The starting design was a helical minibinder of 94 residues, set against a GAD domain-containing protein from Salix.

Target sequence: MLCRYKKLQVSDIFAESSFRVFADGLNGGGIIKVRCVPSGAKTFSNSALKKGDIYNEAIKSGAKGLPFLKVLDDGEVEGISALVSSLDSTNKEQLLSRCCAGPGDLITSQNARST

Starting binder: SQLRRVFDAIERDLEEAIRSGRFRGVGDELRRLFRELRRLSMASPGGRAVAREEARRNPALLRRLKREDPTIAFEMSAQFGFDADAIIRAAEAQ

Here is the predicted structure of the unmutated complex.
Amino acid sequence: MLCRYKKLQVSDIFAESSFRVFADGLNGGGIIKVRCVPSGAKTFSNSALKKGDIYNEAIKSGAKGLPFLKVLDDGEVEGISALVSSLDSTNKEQLLSRCCAGPGDLITSQNARST
Amino acid sequence: SQLRRVFDAIERDLEEAIRSGRFRGVGDELRRLFRELRRLSMASPGGRAVAREEARRNPALLRRLKREDPTIAFEMSAQFGFDADAIIRAAEAQ
Repeated sequence: MLCRYKKLQVSDIFAESSFRVFADGLNGGGIIKVRCVPSGAKTFSNSALKKGDIYNEAIKSGAKGLPFLKVLDDGEVEGISALVSSLDSTNKEQLLSRCCAGPGDLITSQNARST
Repeated sequence: SQLRRVFDAIERDLEEAIRSGRFRGVGDELRRLFRELRRLSMASPGGRAVAREEARRNPALLRRLKREDPTIAFEMSAQFGFDADAIIRAAEAQ
């Protein structure tokens, strides 16, 4: 099964998170879903994701911002600093494994609603 | 702790942006605001609500923050529990 092309629920991974974007969503009764964008770390610049075209499209769709993580060649992650620094090694491993995310991939999120 | 690492990471991003000149004219004010919000937020279990009220008193700074670095604004808004857009809109309606 190619989990890299689906919205994936990760609420359990972030249940005790200090990343308040996700924690507040969970406290409000929502769930957290992410998507792996294959090669997205190579395709989209940090500027595009933080304040450029990709960021602006997320805002136009009603989001308050755009959480993202990029998987680096060494298997470490970079991205939204609050999100990255909220991950311990266990949660990071769980997230990458669930998303089937490897070097060069991008994980993006918006808080999902029941629809 | 994980929470302290998160605040440290946001503070580092803010300091880099100030050093790079992104917040010309208000860098010191933004630094002081972040540190005060962090202090209030961490002072007690209810400190996040107190930090939220302090953020509400600073609409002009939040407007500059959101304009010059919307992702730092997003991170701060979420971590301190305030809505920068709502604060800015409320001030503009005055």

The binder leaned mainly on two helices. Its first helix lay along the target's Ser18, Ser81, Ala82, Ser85 and Ser86. Its fifth ran from Lys50 and Tyr55 across a patch around Val21, Pro67 and Ile80, while the third reached toward Arg20 and Asp24. All structures and outcomes here were computed, not measured. Each trial modified the best design so far, called the template.

The first trial changed glutamine 2 to arginine and glutamine 79 to valine. Gln2 had hydrogen-bonded to the target's Ser18 and Ser86, and Gln79 to the backbone at Ser18 and Arg20. Seemingly, the variant's predicted affinity was far below the template's. No reliable binding position emerged, and the blame could not be divided between the substitutions.

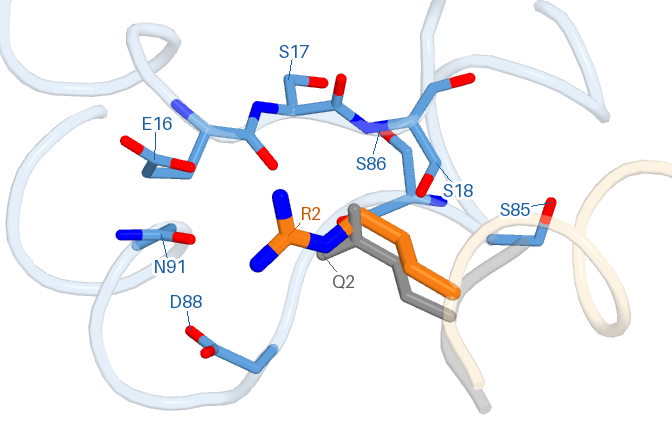
Glutamine 2 to arginine, laid onto the earlier pose near Ser18, Ser86 and Asp88, with the old side chain gray, the new one orange and target residues blue. These views use one predicted model apiece and draw its polar contacts as dashes; a bond that most other predictions lack is treated as absent in the text.

Next came glutamine 79 to tyrosine alone, replacing a fifth-helix side chain that also rested against the target's Arg20. This binder was predicted to be a much weaker hit than the template, and its placement was uncertain. A rigid ring probably could not reproduce the amide's hydrogen bond to the Ser18 backbone.

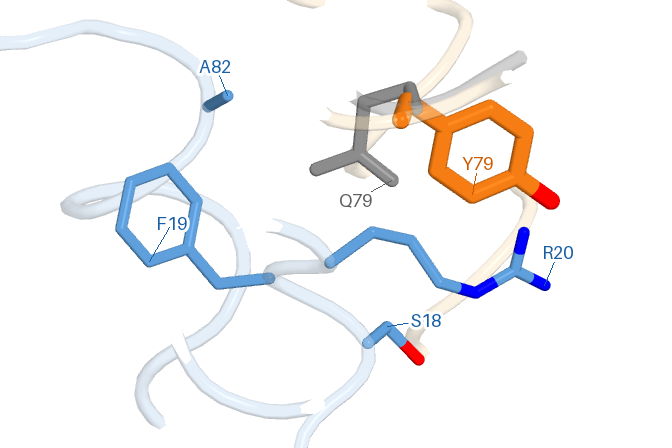
Glutamine 79 to tyrosine, laid onto the earlier pose beside Ser18, Phe19 and Arg20.

The third trial paired arginine 5 to alanine with aspartate 13 to asparagine. These first-helix residues had hydrogen-bonded to the target's Ser85 backbone and to Ser81, respectively. By prediction, the variant probably bound far less strongly, with no dependable docking. Losing arginine's reach or aspartate's charge could each have mattered.

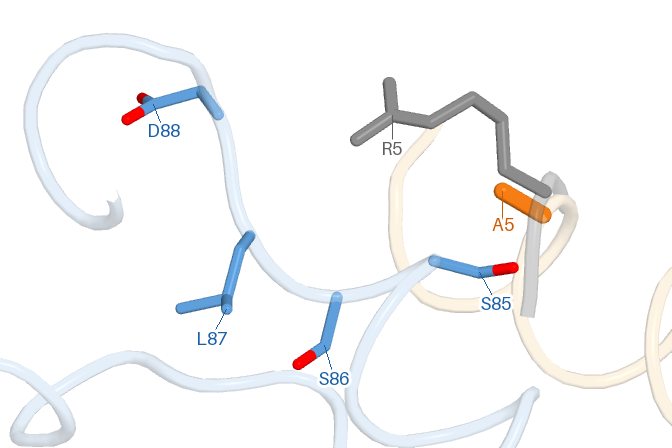
Arginine 5 to alanine, near the target stretch from Ser85 to Asp88.

Glutamine 79 to glycine removed the side chain facing the target's Ser18 and Arg20. Modelled binding deteriorated sharply versus the template, and the complex was poorly defined. Glycine also tends to loosen helices, but valine, tyrosine and glycine all lacked the amide, making its hydrogen bonding the simplest common explanation.

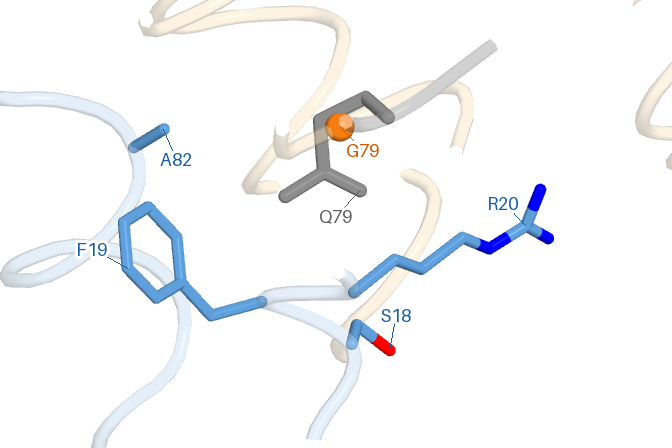
Glutamine 79 to glycine, with the target's Ser18, Arg20 and Ala82.

Phenylalanine 74 to glutamine altered the fifth-helix ring that lay against the target's Val21, Lys64, Gly65 and Pro67. Predicted affinity appeared to fall far below the template's, leaving no trustworthy arrangement. A flexible polar side chain was presumably a poor cover for this largely nonpolar patch.

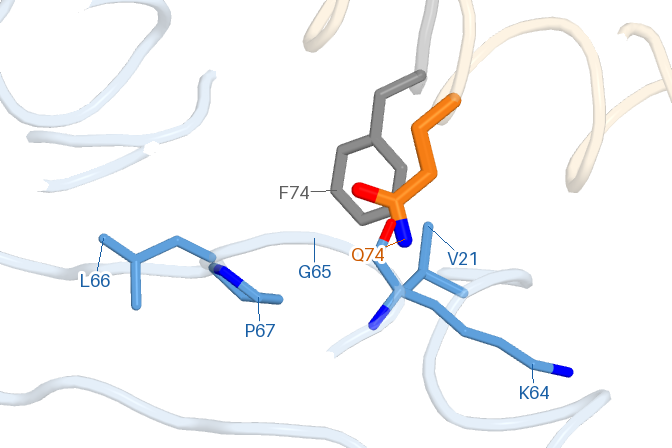
Phenylalanine 74 to glutamine, among Val21, Lys64, Gly65 and Pro67.

Arginine 48 to glutamate reversed a charge on the third helix. Arg48 had formed a salt bridge with the target's Asp24 while pressing against the like-charged Arg20. The result was a comparable hit to the template in the prediction, and Arg48 stayed. Glu48 only grazed Arg20, so an attraction and a repulsion may have been given up together.

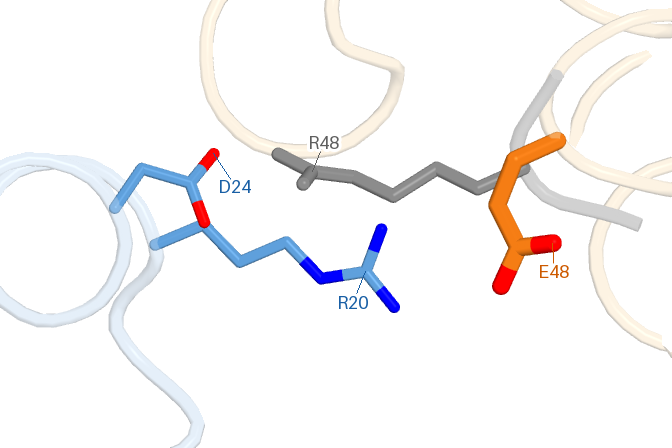
Arginine 48 to glutamate, opposite Arg20 and Asp24.

The seventh trial combined glutamine 2 to methionine with alanine 9 to arginine. Gln2 had bonded to the target's Ser18 and Ser86, and Ala9 had sat against Ser81. The variant was expected to bind far less strongly and could not be placed with confidence. Lost hydrogen bonds at position 2 and crowding at position 9 were both plausible causes.

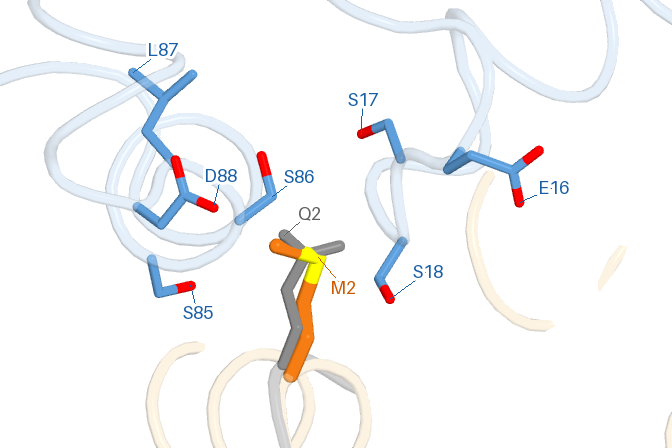
Glutamine 2 to methionine, laid onto the earlier pose near Ser18, Ser85 and Ser86.

Phenylalanine 74 to leucine kept a hydrophobic side chain over the target's Val21 and Pro67. Computed binding dropped steeply against the template, with no settled pose. Greasiness alone was apparently not enough, as the patch seemed to call for a broad, flat surface.

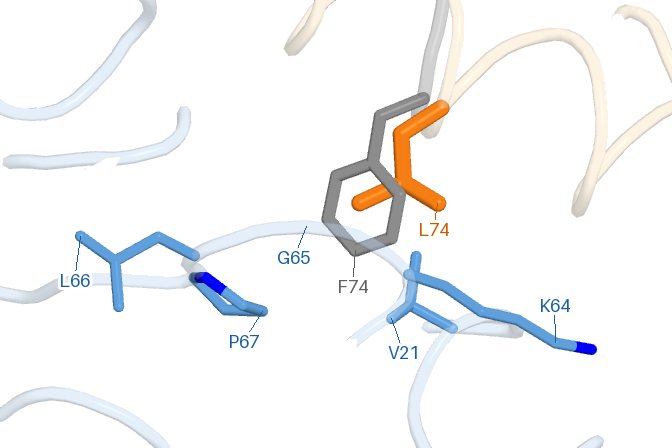
Phenylalanine 74 to leucine, facing Val21, Gly65 and Pro67.

Alanine 78 to glutamine lengthened a fifth-helix residue that touched the target's Val21. Seemingly, predicted affinity was lower than the template's. Gln78 still met Val21 but found no new partner, so it may have brought bulk and polarity to a close approach without a hydrogen bond in return.

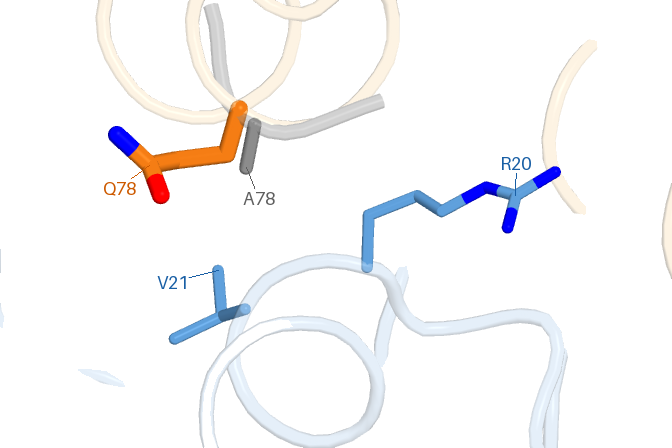
Alanine 78 to glutamine, beside Arg20 and Val21.

Alanine 78 to tryptophan put a large ring at that same contact with the target's Val21. This binder came out as a far weaker predicted hit than the template, lacking a credible docked position. Together with glutamine, it suggested that there was little spare room here.

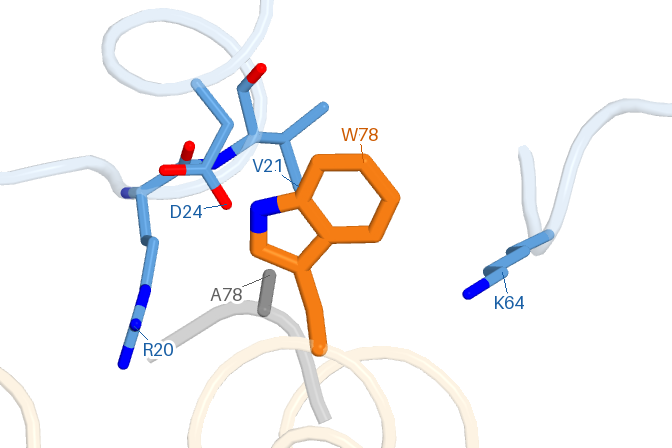
Alanine 78 to tryptophan, with Arg20, Val21, Asp24 and Lys64.

Aspartate 13 to glutamate added a methylene to the acid that hydrogen-bonded to the target's Ser81. The variant probably bound more strongly, according to the prediction, and became the template. Glu13 kept the Ser81 bond and formed a salt bridge with the target's Lys50. The extra length likely let the carboxylate serve both partners.

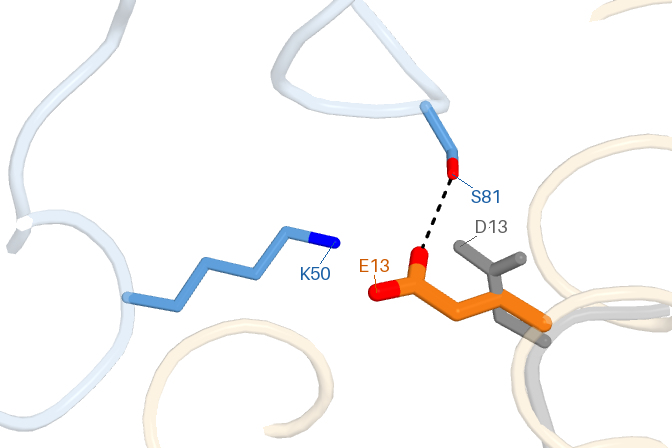
Aspartate 13 to glutamate, with Lys50 and Ser81.

Glutamate 13 to serine then put a short, neutral side chain where the acid had joined the target's Lys50 and Ser81. Predicted binding deteriorated badly versus the new template. Ser13 still hydrogen-bonded to Ser81, but the salt bridge was gone, which pointed to a negative charge within reach of Lys50 as the valuable feature.

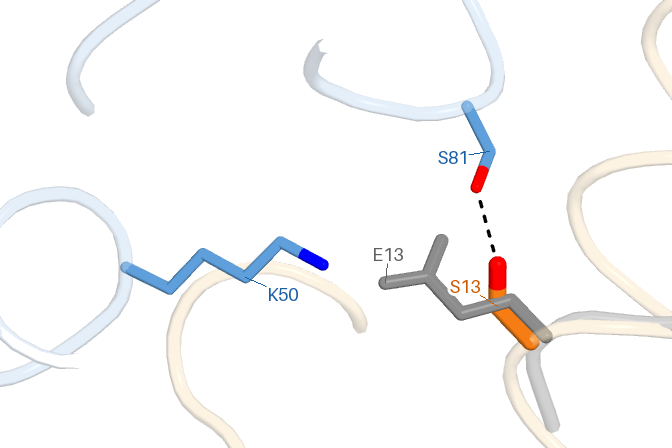
Glutamate 13 to serine, near Lys50 and Ser81.

The thirteenth trial made leucine 3 to methionine and alanine 78 to leucine. In the template, Leu3 lay against the target's Arg20 and hydrogen-bonded to Ser18 through its backbone, while Ala78 touched Val21. Modelled affinity looked far lower, and no convincing complex formed. That fitted the earlier signs of crowding at position 78, though Met3 may have contributed.

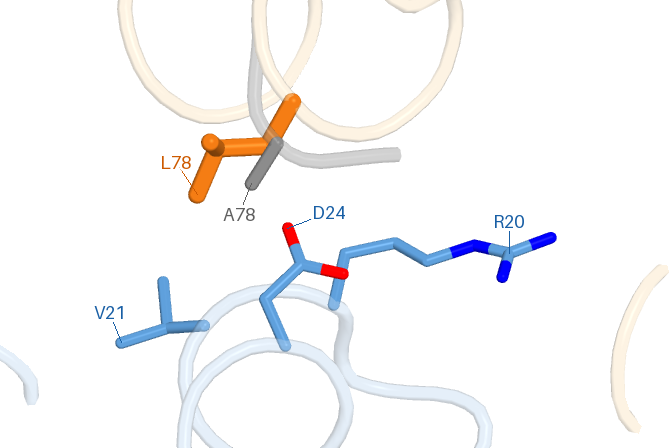
Alanine 78 to leucine, next to Arg20, Val21 and Asp24.

Phenylalanine 74 to tryptophan enlarged the ring on the target's Val21, Lys64, Gly65 and Pro67. This binder was a stronger predicted hit and took over as the template, with Glu13 carried along. Trp74 held the old contacts and extended to Leu66 and Ile80. The wider indole probably covered nonpolar surface that phenylalanine had left unused, the opposite of what leucine and glutamine had done.

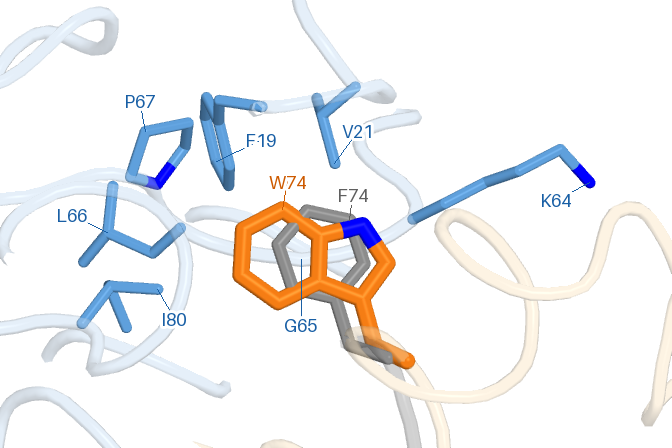
Phenylalanine 74 to tryptophan, amid Phe19, Val21, Leu66, Pro67 and Ile80.

Glutamine 2 to arginine was then tried alone, again replacing the residue bonded to the target's Ser18 and Ser86. The variant was expected to bind about as strongly as the template and was not adopted. Arg2 gave up those bonds for a salt bridge with the target's Asp88, and the binder's Leu3 lost its backbone bond to Ser18. The exchange seemed roughly even. In hindsight this cast suspicion on Val79 in the first trial, although the template had since changed.

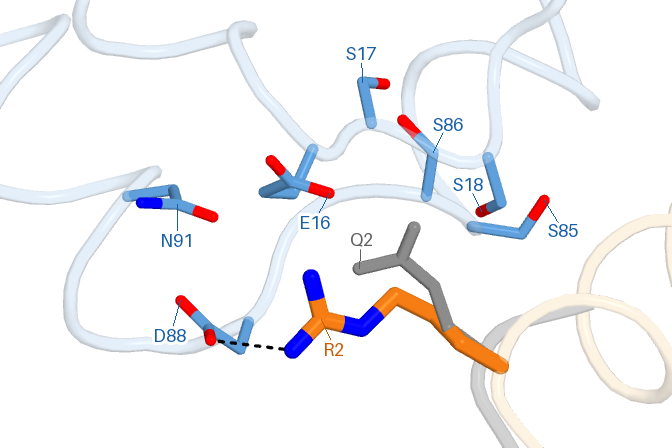
Glutamine 2 to arginine, with Ser18, Ser86 and Asp88.

The sixteenth trial joined arginine 48 to aspartate with tryptophan 74 to tyrosine. Arg48 had sat against the target's Arg20, and Trp74 had spanned the patch from Val21 to Ile80. Computed binding fell a long way relative to the template. Asp48 made a salt bridge with Arg20, but Tyr74 reached neither Leu66 nor Ile80. Since an acid at 48 had been tolerated earlier, the smaller ring was the likelier culprit, though neither substitution was tested alone.

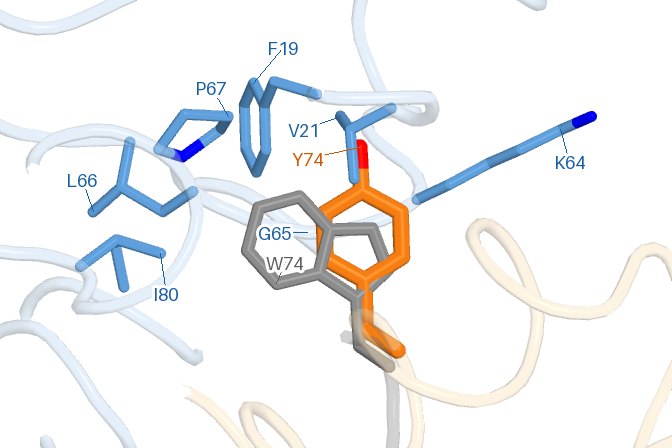
Tryptophan 74 to tyrosine, with Val21, Leu66, Pro67 and Ile80.

Alanine 9 to isoleucine placed a branched side chain where the first helix met the target's Ser81. Predicted affinity was apparently far below the template's, and the binder's position became uncertain. The helix probably passed too close to admit more bulk, an idea that also fitted the earlier variant carrying Arg9.

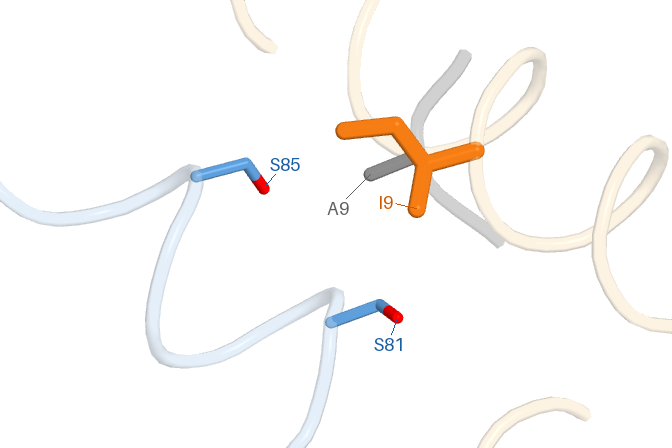
Alanine 9 to isoleucine, beside Ser81 and Ser85.

Glutamine 2 to arginine returned alongside glutamate 75 to glutamine. Gln2 had bonded to the target's Ser18 and Ser86, while Glu75, on the fifth helix, had nestled against Ile80 and Ala82 and hydrogen-bonded to the backbone of Ser81 and Ala82. The pair gave a stronger predicted hit, and both entered the template.

Arg2 again paired with Asp88, and Gln75 kept the glutamate's contacts. Because Arg2 alone had made little difference on the same template, the gain pointed to Gln75, at least in this combination. The contacts did not explain it, but a neutral amide may be cheaper to bury than a carboxylate.

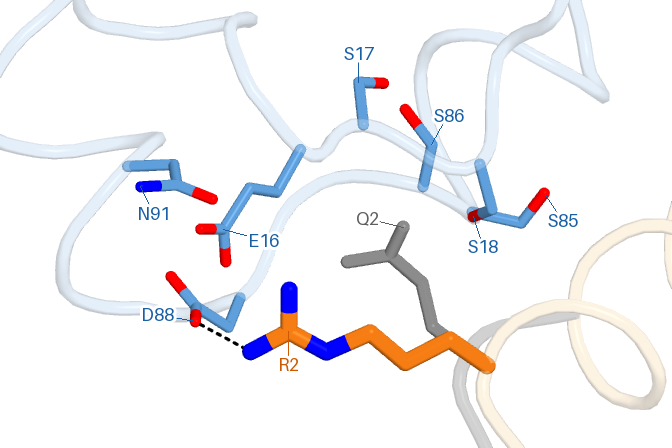
Glutamine 2 to arginine, near Ser18, Ser85, Ser86 and Asp88.

Glutamine 75 to leucine made a hydrocarbon of the side chain that touched the target's Ile80 and bonded to the Ser81 and Ala82 backbone. The variant probably bound far less strongly, by prediction. Leu75 lay against Phe19, Ile80 and Ala82 but made no hydrogen bonds. Elsewhere in the binder, Ala78 regained contact with Val21 and Gln79 slipped off Ala82. The added packing apparently could not make up for leaving the target's backbone without a polar partner.

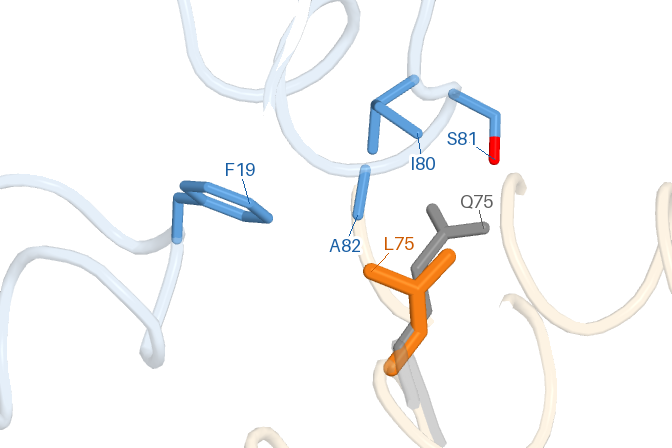
Glutamine 75 to leucine, with Phe19, Ile80, Ser81 and Ala82.

The best design overall came from the eighteenth trial and carried Arg2, Glu13, Trp74 and Gln75. Its interface was confidently modelled, and it was predicted to bind far better than the starting design.

Final binder: SRLRRVFDAIERELEEAIRSGRFRGVGDELRRLFRELRRLSMASPGGRAVAREEARRNPALLRRLKREDPTIAWQMSAQFGFDADAIIRAAEAQ

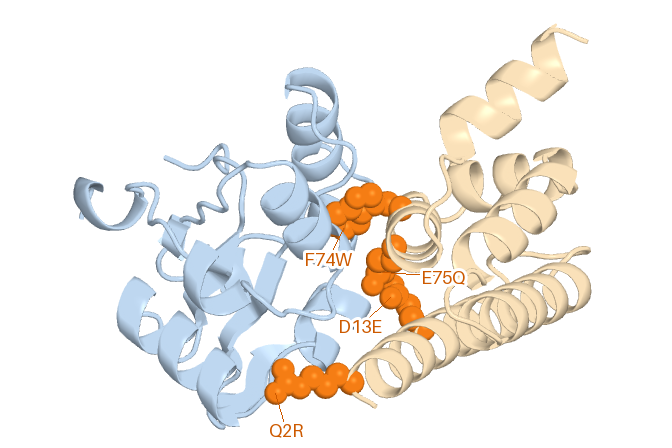
The final complex, with the target pale blue, the binder pale orange and the side chains that differ from the start as orange spheres.

For this target, the predictions favored a broad aromatic anchor flanked by well-placed polar groups. Binder position 74 did best as tryptophan, covering the target's Phe19, Val21, Ile80 and the loop from Lys64 to Pro67. Position 75 needed to hydrogen-bond to the Ser81 and Ala82 backbone, preferably with a neutral amide, and position 79 favored glutamine against the backbone around Ser18 and Arg20. Position 13 called for an acid long enough to reach both Ser81 and Lys50.

The binder's Val6, Ile10, Pro70 and Thr71 also lined the interface but were never varied, and Arg5 was never changed alone. Positions 2 and 48 were more forgiving, accepting arginine and glutamate, respectively, with little predicted effect. The predictions argued against enlarging the alanines at 9 and 78, shrinking the ring at 74, dropping the charge at 13, or trading the backbone hydrogen bonds at 75 and 79 for hydrophobic bulk.